# Substitutions in a nanobody against RecX

The target is the regulatory protein RecX from Bdellovibrionales.

Target sequence: MSIKKRVMDYLAKRDHSEKELKLKLSRLRSWENKKQPLYSKEEIEAVLLWAKTNKWLVAETALAERWSQALDRKKKGIHFINAYLNQKGLPPVKKNEDVELEKAIELLKRKIGQRSVDLSLKIKLKRFLLSRGFDSNTIKKAVSTLT

Starting nanobody, numbered sequentially along the chain: QVQLVESGGGLVQAGGSLRLSCAVSGRGFSIYAAGWFRQAPGKEREFVATINWENGDTLYADSVKGRFTISRDTAKNMVFLQMNSLKIEDTALYYCAVRAAVRRPSGNIYDDRLYWGQGTQVTVSS

In silico complex, binder last:
Amino acid sequence: MSIKKRVMDYLAKRDHSEKELKLKLSRLRSWENKKQPLYSKEEIEAVLLWAKTNKWLVAETALAERWSQALDRKKKGIHFINAYLNQKGLPPVKKNEDVELEKAIELLKRKIGQRSVDLSLKIKLKRFLLSRGFDSNTIKKAVSTLT
Amino acid sequence: QVQLVESGGGLVQAGGSLRLSCAVSGRGFSIYAAGWFRQAPGKEREFVATINWENGDTLYADSVKGRFTISRDTAKNMVFLQMNSLKIEDTALYYCAVRAAVRRPSGNIYDDRLYWGQGTQVTVSS
Repeated sequence: MSIKKRVMDYLAKRDHSEKELKLKLSRLRSWENKKQPLYSKEEIEAVLLWAKTNKWLVAETALAERWSQALDRKKKGIHFINAYLNQKGLPPVKKNEDVELEKAIELLKRKIGQRSVDLSLKIKLKRFLLSRGFDSNTIKKAVSTLT
Repeated sequence: QVQLVESGGGLVQAGGSLRLSCAVSGRGFSIYAAGWFRQAPGKEREFVATINWENGDTLYADSVKGRFTISRDTAKNMVFLQMNSLKIEDTALYYCAVRAAVRRPSGNIYDDRLYWGQGTQVTVSS
């Protein structure tokens, strides 16, 4: 299968970042020798240049914005979002403090449920928000609304 | 918002021909690339042909080279696929796709993505 067809078949499923395509192509192995890469580094670089030159790759900033919006809907904090984007080879997005606070408060509301909020629970809630990728300023503000 | 509507599918005997059309409509958009893809029952969607919108450069899947021709009309925002010497294995739902960007009234790029049509069925019988 030609490397160009393979790239276009990936794009037929969904948009990909250039880094995603590079990683997917680099992981393919020869049918005859599973330890041998199917495509050389030069072939991969050439097909990615071809895809870019022929305008099949969506602009990185547009893709970053769309994926950050999807992660916002999943209530991920800015650190998670930008780590995800960096892993995909995409530029970071700017923090919106109001959106970050709204996400954090909604997550706390769901996590608390019917419980009363004491100091022990506040410590657990701060750790929870940290694990979701919120920055310290947002965590402090969100937990302060519980007092 | 960009909409794509395919037409021209149908039932055809093996060895026959069909011409698919794709009309791209909307407000404040520019097309960068266009292509045809297909999905046979139980298979993943696969690439068939692509055309660079500006310069007309094409690429074809090996399975359709010499039989299929992609073209575009930049004035009418249309994409075409002429399919000749059709084979039973060409039976699939055929999708038009474009990479396009939509501008806001301010002129800024609002939405840069791949847009897809609903597909048109091509059935090749022996």

Nothing here was measured: all structures and effects on binding are computed predictions.

## Step 1: R99N

R99N, in the nanobody's CDR3, is predicted to weaken binding. Arg99 hydrogen-bonds to the backbone of Lys55 and Leu57 in a target loop and rests against Leu57 and Val58. Asparagine keeps only the bond to Lys55, probably because it is too short to reach further along the loop. Two framework contacts also disappear, including a salt bridge to target Lys5.

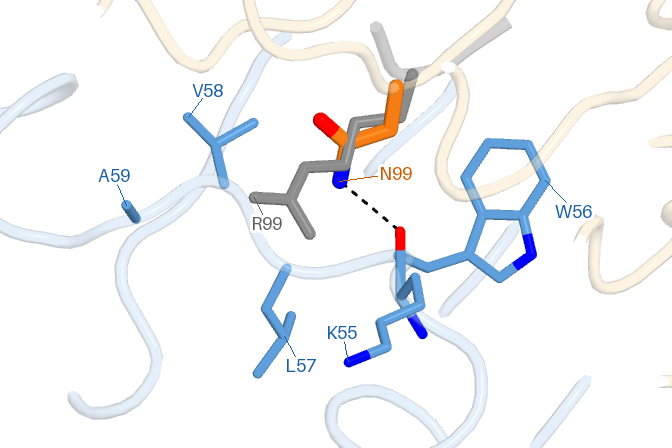
R99N beside target residues Lys55 to Ala59, with the old side chain in gray, the new one in orange and the target's residues in blue. In every panel, a dashed line is a polar contact in that particular model; the description keeps to bonds found in a majority of the models.

## Step 2: D111T

D111T, also in CDR3, leaves predicted binding about the same. Asp111 only grazes target Arg66, and threonine has no stable contact with RecX. The neighboring Asp112 gains a contact with target Ala62, but the starting design remains the best so far.

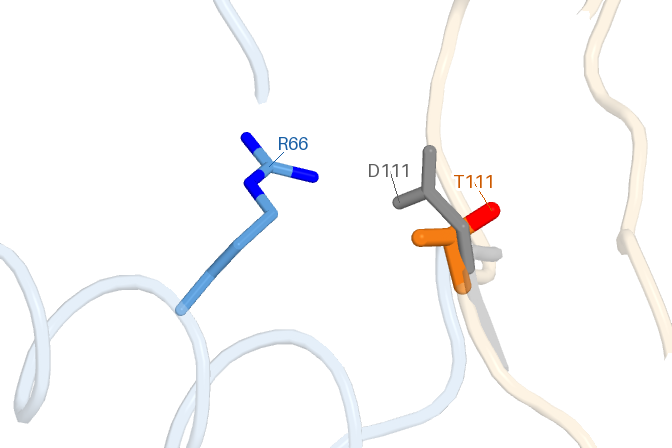
D111T near target Arg66.

## Step 3: Y32S

Binding is predicted to weaken with Y32S in CDR1. Both tyrosine and serine touch target Lys55, but serine offers far less surface than an aromatic ring to the long lysine side chain, which may explain the difference. Framework Ala61 also loses contact with target Lys5. Tyr32 stays.

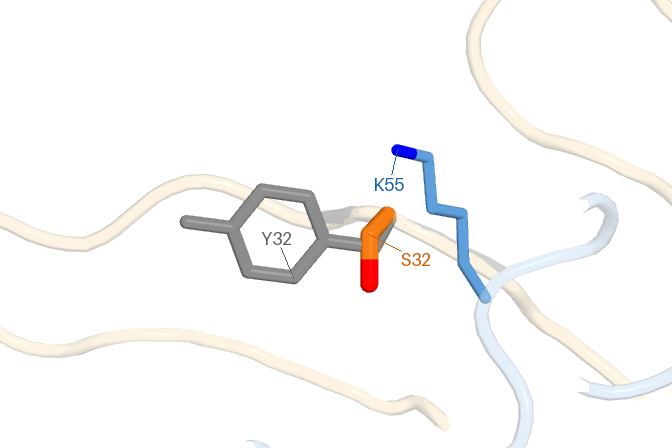
Y32S beside target Lys55.

## Step 4: R99D

R99D is predicted to weaken binding greatly. Aspartate touches target Lys55 but makes neither of arginine's backbone hydrogen bonds, and the nanobody's Asp112 loses its bond to target Ala59. A charged aspartate side chain cannot donate hydrogen bonds to backbone carbonyls, a plausible reason why it fares worse than asparagine. Arg99 is retained.

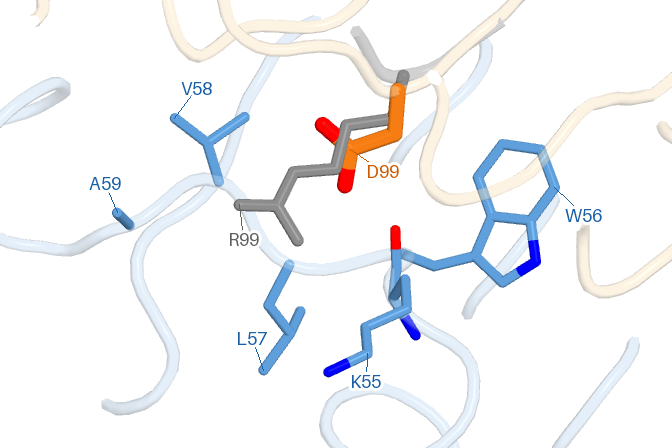
R99D along the target loop from Lys55 to Ala59.

## Step 5: N52H

N52H, in CDR2, is predicted to strengthen binding. Asn52 hydrogen-bonds to target Asn54 at the end of a helix. Histidine gives up that bond and lies against both Asn54 and Lys55, while framework Arg45 stops packing against target Ala12. The compact ring may cover this patch well enough to outweigh the lost bond, since an exposed hydrogen bond competes with water and often adds little. The N52H variant becomes the best design so far.

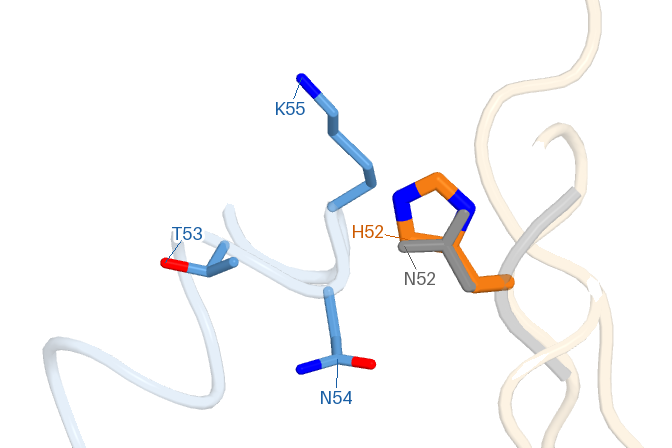
N52H with target Thr53, Asn54 and Lys55.

## Step 6: G35A

Adding G35A in CDR1 is predicted to weaken binding. Gly35 scarcely reaches target Trp56, whereas alanine's methyl group presses against it. Nanobody Arg99 also gains contact with that tryptophan, but Phe37 loses it. Ala33 separates from target Lys55, and Arg45 loses a hydrogen bond to the backbone of target Ala12. Even one methyl group seems to disturb the surrounding fit, so glycine stays.

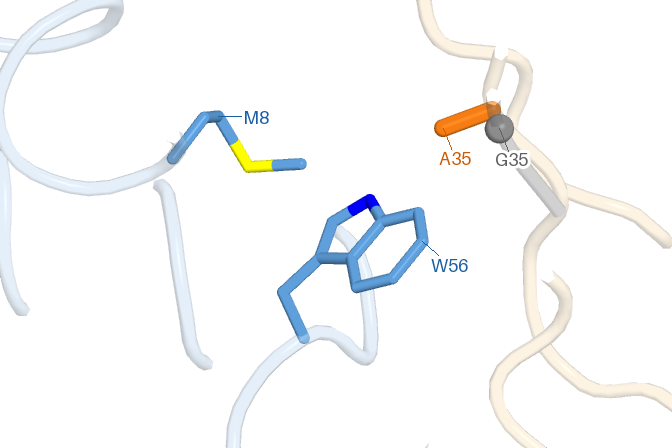
G35A near target Met8 and Trp56.

## Step 7: D111T

D111T, now in the presence of His52, again makes little difference to predicted binding. The marginal contact with target Arg66 disappears and nothing else changes, suggesting that this side chain contributes little. The substitution is not carried forward.

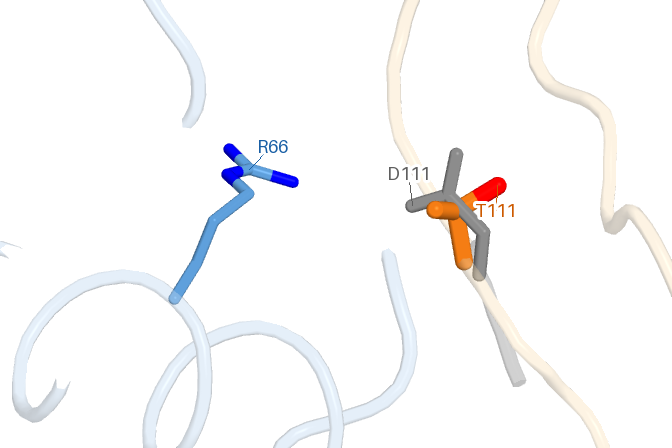
D111T and target Arg66.

## Step 8: D112S

Much weaker binding is predicted for D112S in CDR3. Asp112 sits against target Val58 and hydrogen-bonds to the backbone of Ala59. Serine loses both contacts, keeping only the bond from its own backbone to target Arg66.

The effects spread through the nanobody. Arg99 trades its bond to target Lys55 for one to the Trp56 backbone and a salt bridge with Asp15, while Phe37 and Arg45 each lose a contact. Asp112 probably anchors CDR3 on the target loop, and it is kept.

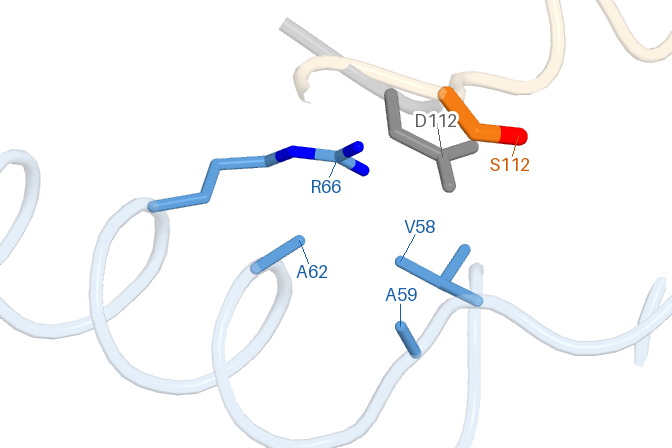
D112S among target Val58, Ala59, Ala62 and Arg66.

## Step 9: G35F

G35F is predicted to weaken binding sharply. The complex cannot be modelled reliably, so there are no new contacts to interpret. Since even alanine is unfavorable here, a phenyl ring probably has no room beside target Trp56. Gly35 remains.

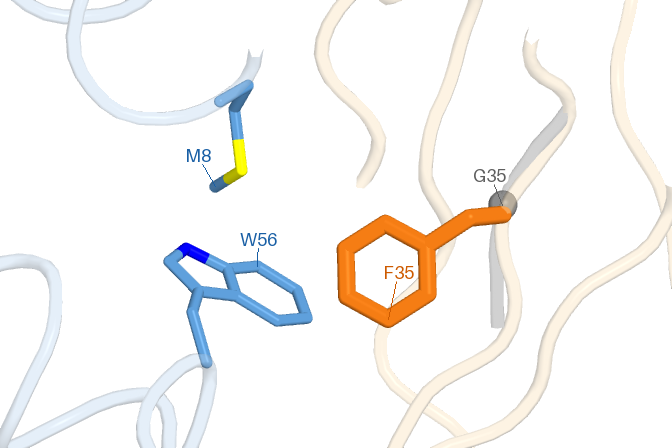
G35F with target Met8 and Trp56.

## Step 10: R99Y

With R99Y, binding is predicted to weaken greatly. The nanobody's placement on RecX becomes uncertain, leaving only an inference: a rigid ring probably cannot reproduce the bonds that arginine's long, flexible side chain makes to the backbone of target Lys55 and Leu57. Arginine stays.

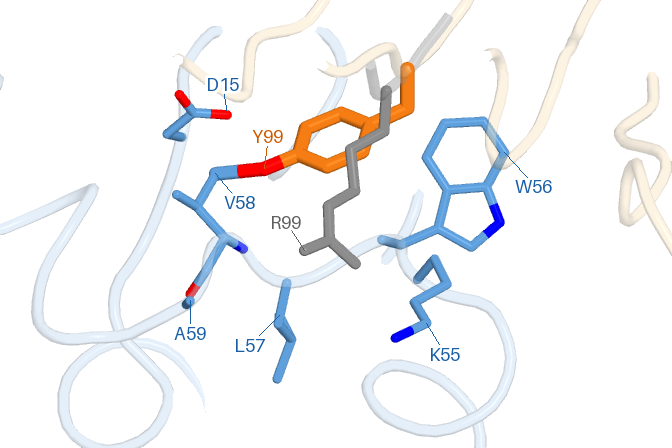
R99Y with target Asp15 and the loop from Lys55 to Ala59.

## Step 11: D57Y

Predicted binding is essentially unchanged by D57Y in CDR2. Aspartate and tyrosine both merely brush target Asn54, so the larger side chain apparently finds nothing more to hold at this edge of the interface. The best design so far still carries only N52H.

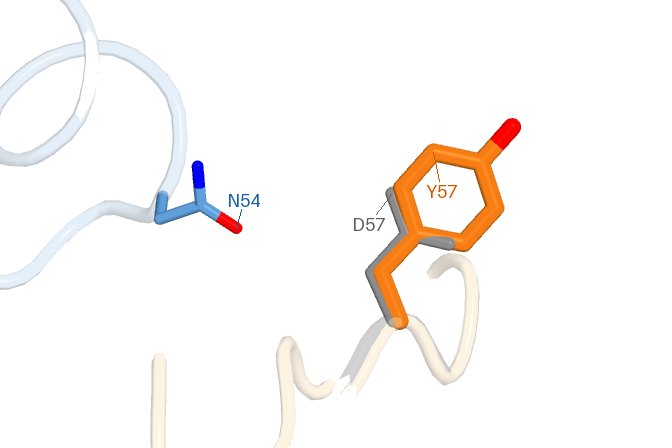
D57Y near target Asn54.

## Step 12: H52Y

H52Y is predicted to weaken binding considerably. Tyrosine lies against target Asn54 and Lys55 just as histidine does, so the local contacts do not explain the result. Elsewhere, Ala33 loses target Lys55, and Arg45 exchanges its hydrogen bond to target Ala12 for simple packing. The larger ring may shift how the nanobody sits. His52 is kept.

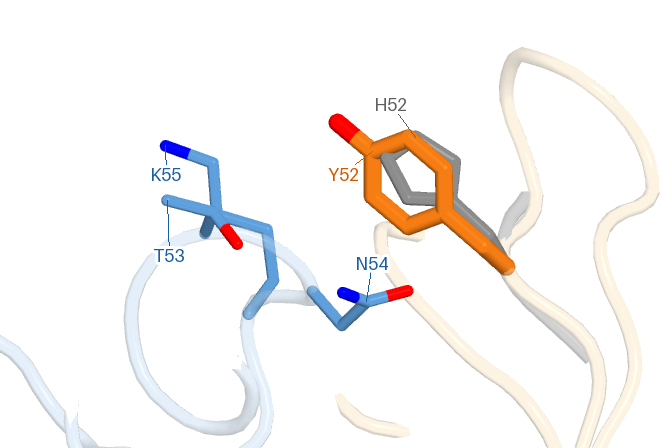
H52Y beside target Thr53, Asn54 and Lys55.

## Step 13: A33N

For A33N in CDR1, the prediction is much weaker binding. Ala33 fits against target Lys55 and Trp56. Asparagine still touches Trp56 and adds hydrogen bonds to the backbone of Asn54 and Lys55, and new contacts form with target Lys5 and Asp9.

However, framework Phe37 comes away from target Met8 and Trp56, and Glu46 loses its salt bridge to target Lys5. The added polar contacts apparently cannot make up for the disturbed hydrophobic packing, so Ala33 stays.

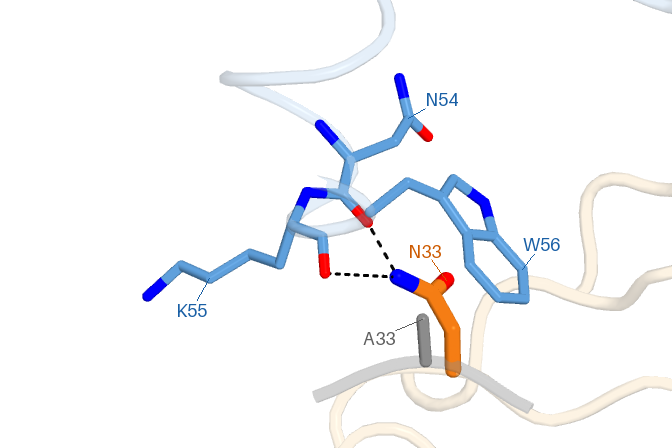
A33N with target Asn54, Lys55 and Trp56.

## Step 14: L114T

L114T, in CDR3, is predicted to strengthen binding. Leu114 rests against target Asp15 and Trp56, placing a nonpolar side chain beside a charge. Threonine instead hydrogen-bonds to Asp15 through both its hydroxyl group and its backbone, which likely suits the carboxylate better.

Nearby, Arg99 shifts its packing from target Leu57 to Trp56, while Ala33 and Asp112 lose contact with target Lys55 and Val58, respectively. N52H/L114T becomes the best design so far.

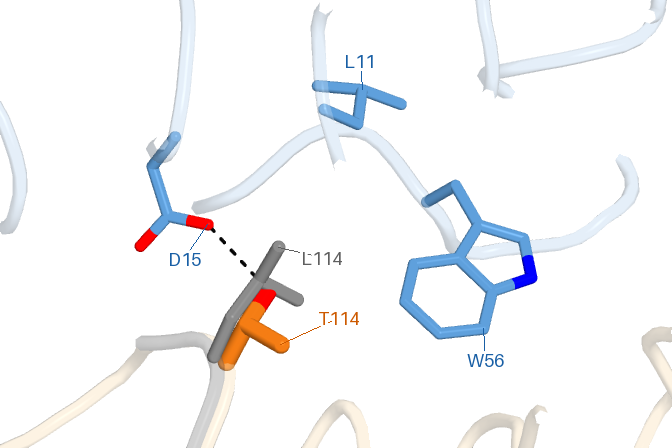
L114T among target Leu11, Asp15 and Trp56.

## Step 15: T114F

Binding is predicted to weaken greatly with T114F. Phenylalanine contacts target Trp56 and Val58 but loses both hydrogen bonds to Asp15. Nanobody Arg113 is no longer close to the like charge of target Arg66, yet this does not compensate. Threonine outperforms both leucine and phenylalanine, suggesting that bonding to Asp15 matters more here than hydrophobic bulk. Thr114 is retained.

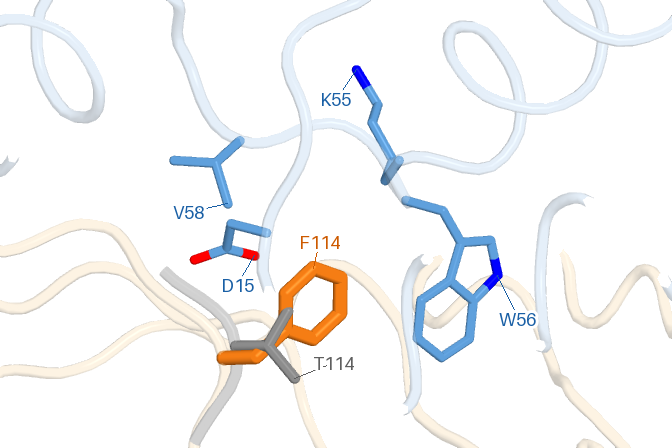
T114F with target Asp15, Lys55, Trp56 and Val58.

## The final design: N52H/L114T

The best design overall is N52H/L114T. It is predicted to bind more strongly than the starting nanobody, and its interface is modelled with confidence.

Final sequence: QVQLVESGGGLVQAGGSLRLSCAVSGRGFSIYAAGWFRQAPGKEREFVATIHWENGDTLYADSVKGRFTISRDTAKNMVFLQMNSLKIEDTALYYCAVRAAVRRPSGNIYDDRTYWGQGTQVTVSS

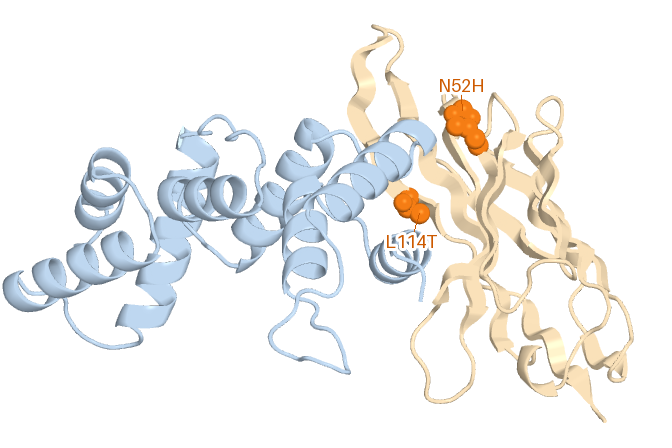
The whole final complex, with RecX in pale blue, the nanobody in pale orange and the side chains from N52H/L114T as orange spheres.

## What RecX wants from a binder

The predictions favor a binder that hydrogen-bonds to the backbone of the target loop from Lys55 to Ala59. CDR3 does this with the long donor side chain of Arg99 and the carboxylate of Asp112. They also favor a small hydroxyl-bearing residue at nanobody position 114, facing target Asp15, and a compact histidine ring at position 52, against target Asn54.

Around target Trp56, the favored nanobody residues are the small Ala33 and Gly35, which appear to let Phe37 reach target Met8 and Trp56. Aromatic Tyr32 is preferred to serine beside target Lys55. The framework also places Phe47 against target Met8 and pairs Glu44 and Glu46 with target Lys13 and Lys5, although no step tests framework positions directly.

The predictions argue against adding bulk at nanobody positions 33 and 35, replacing Arg99 or Asp112, putting tyrosine at 52, or putting a large hydrophobic residue at 114. The substitutions tried at the peripheral positions 57 and 111 make little difference.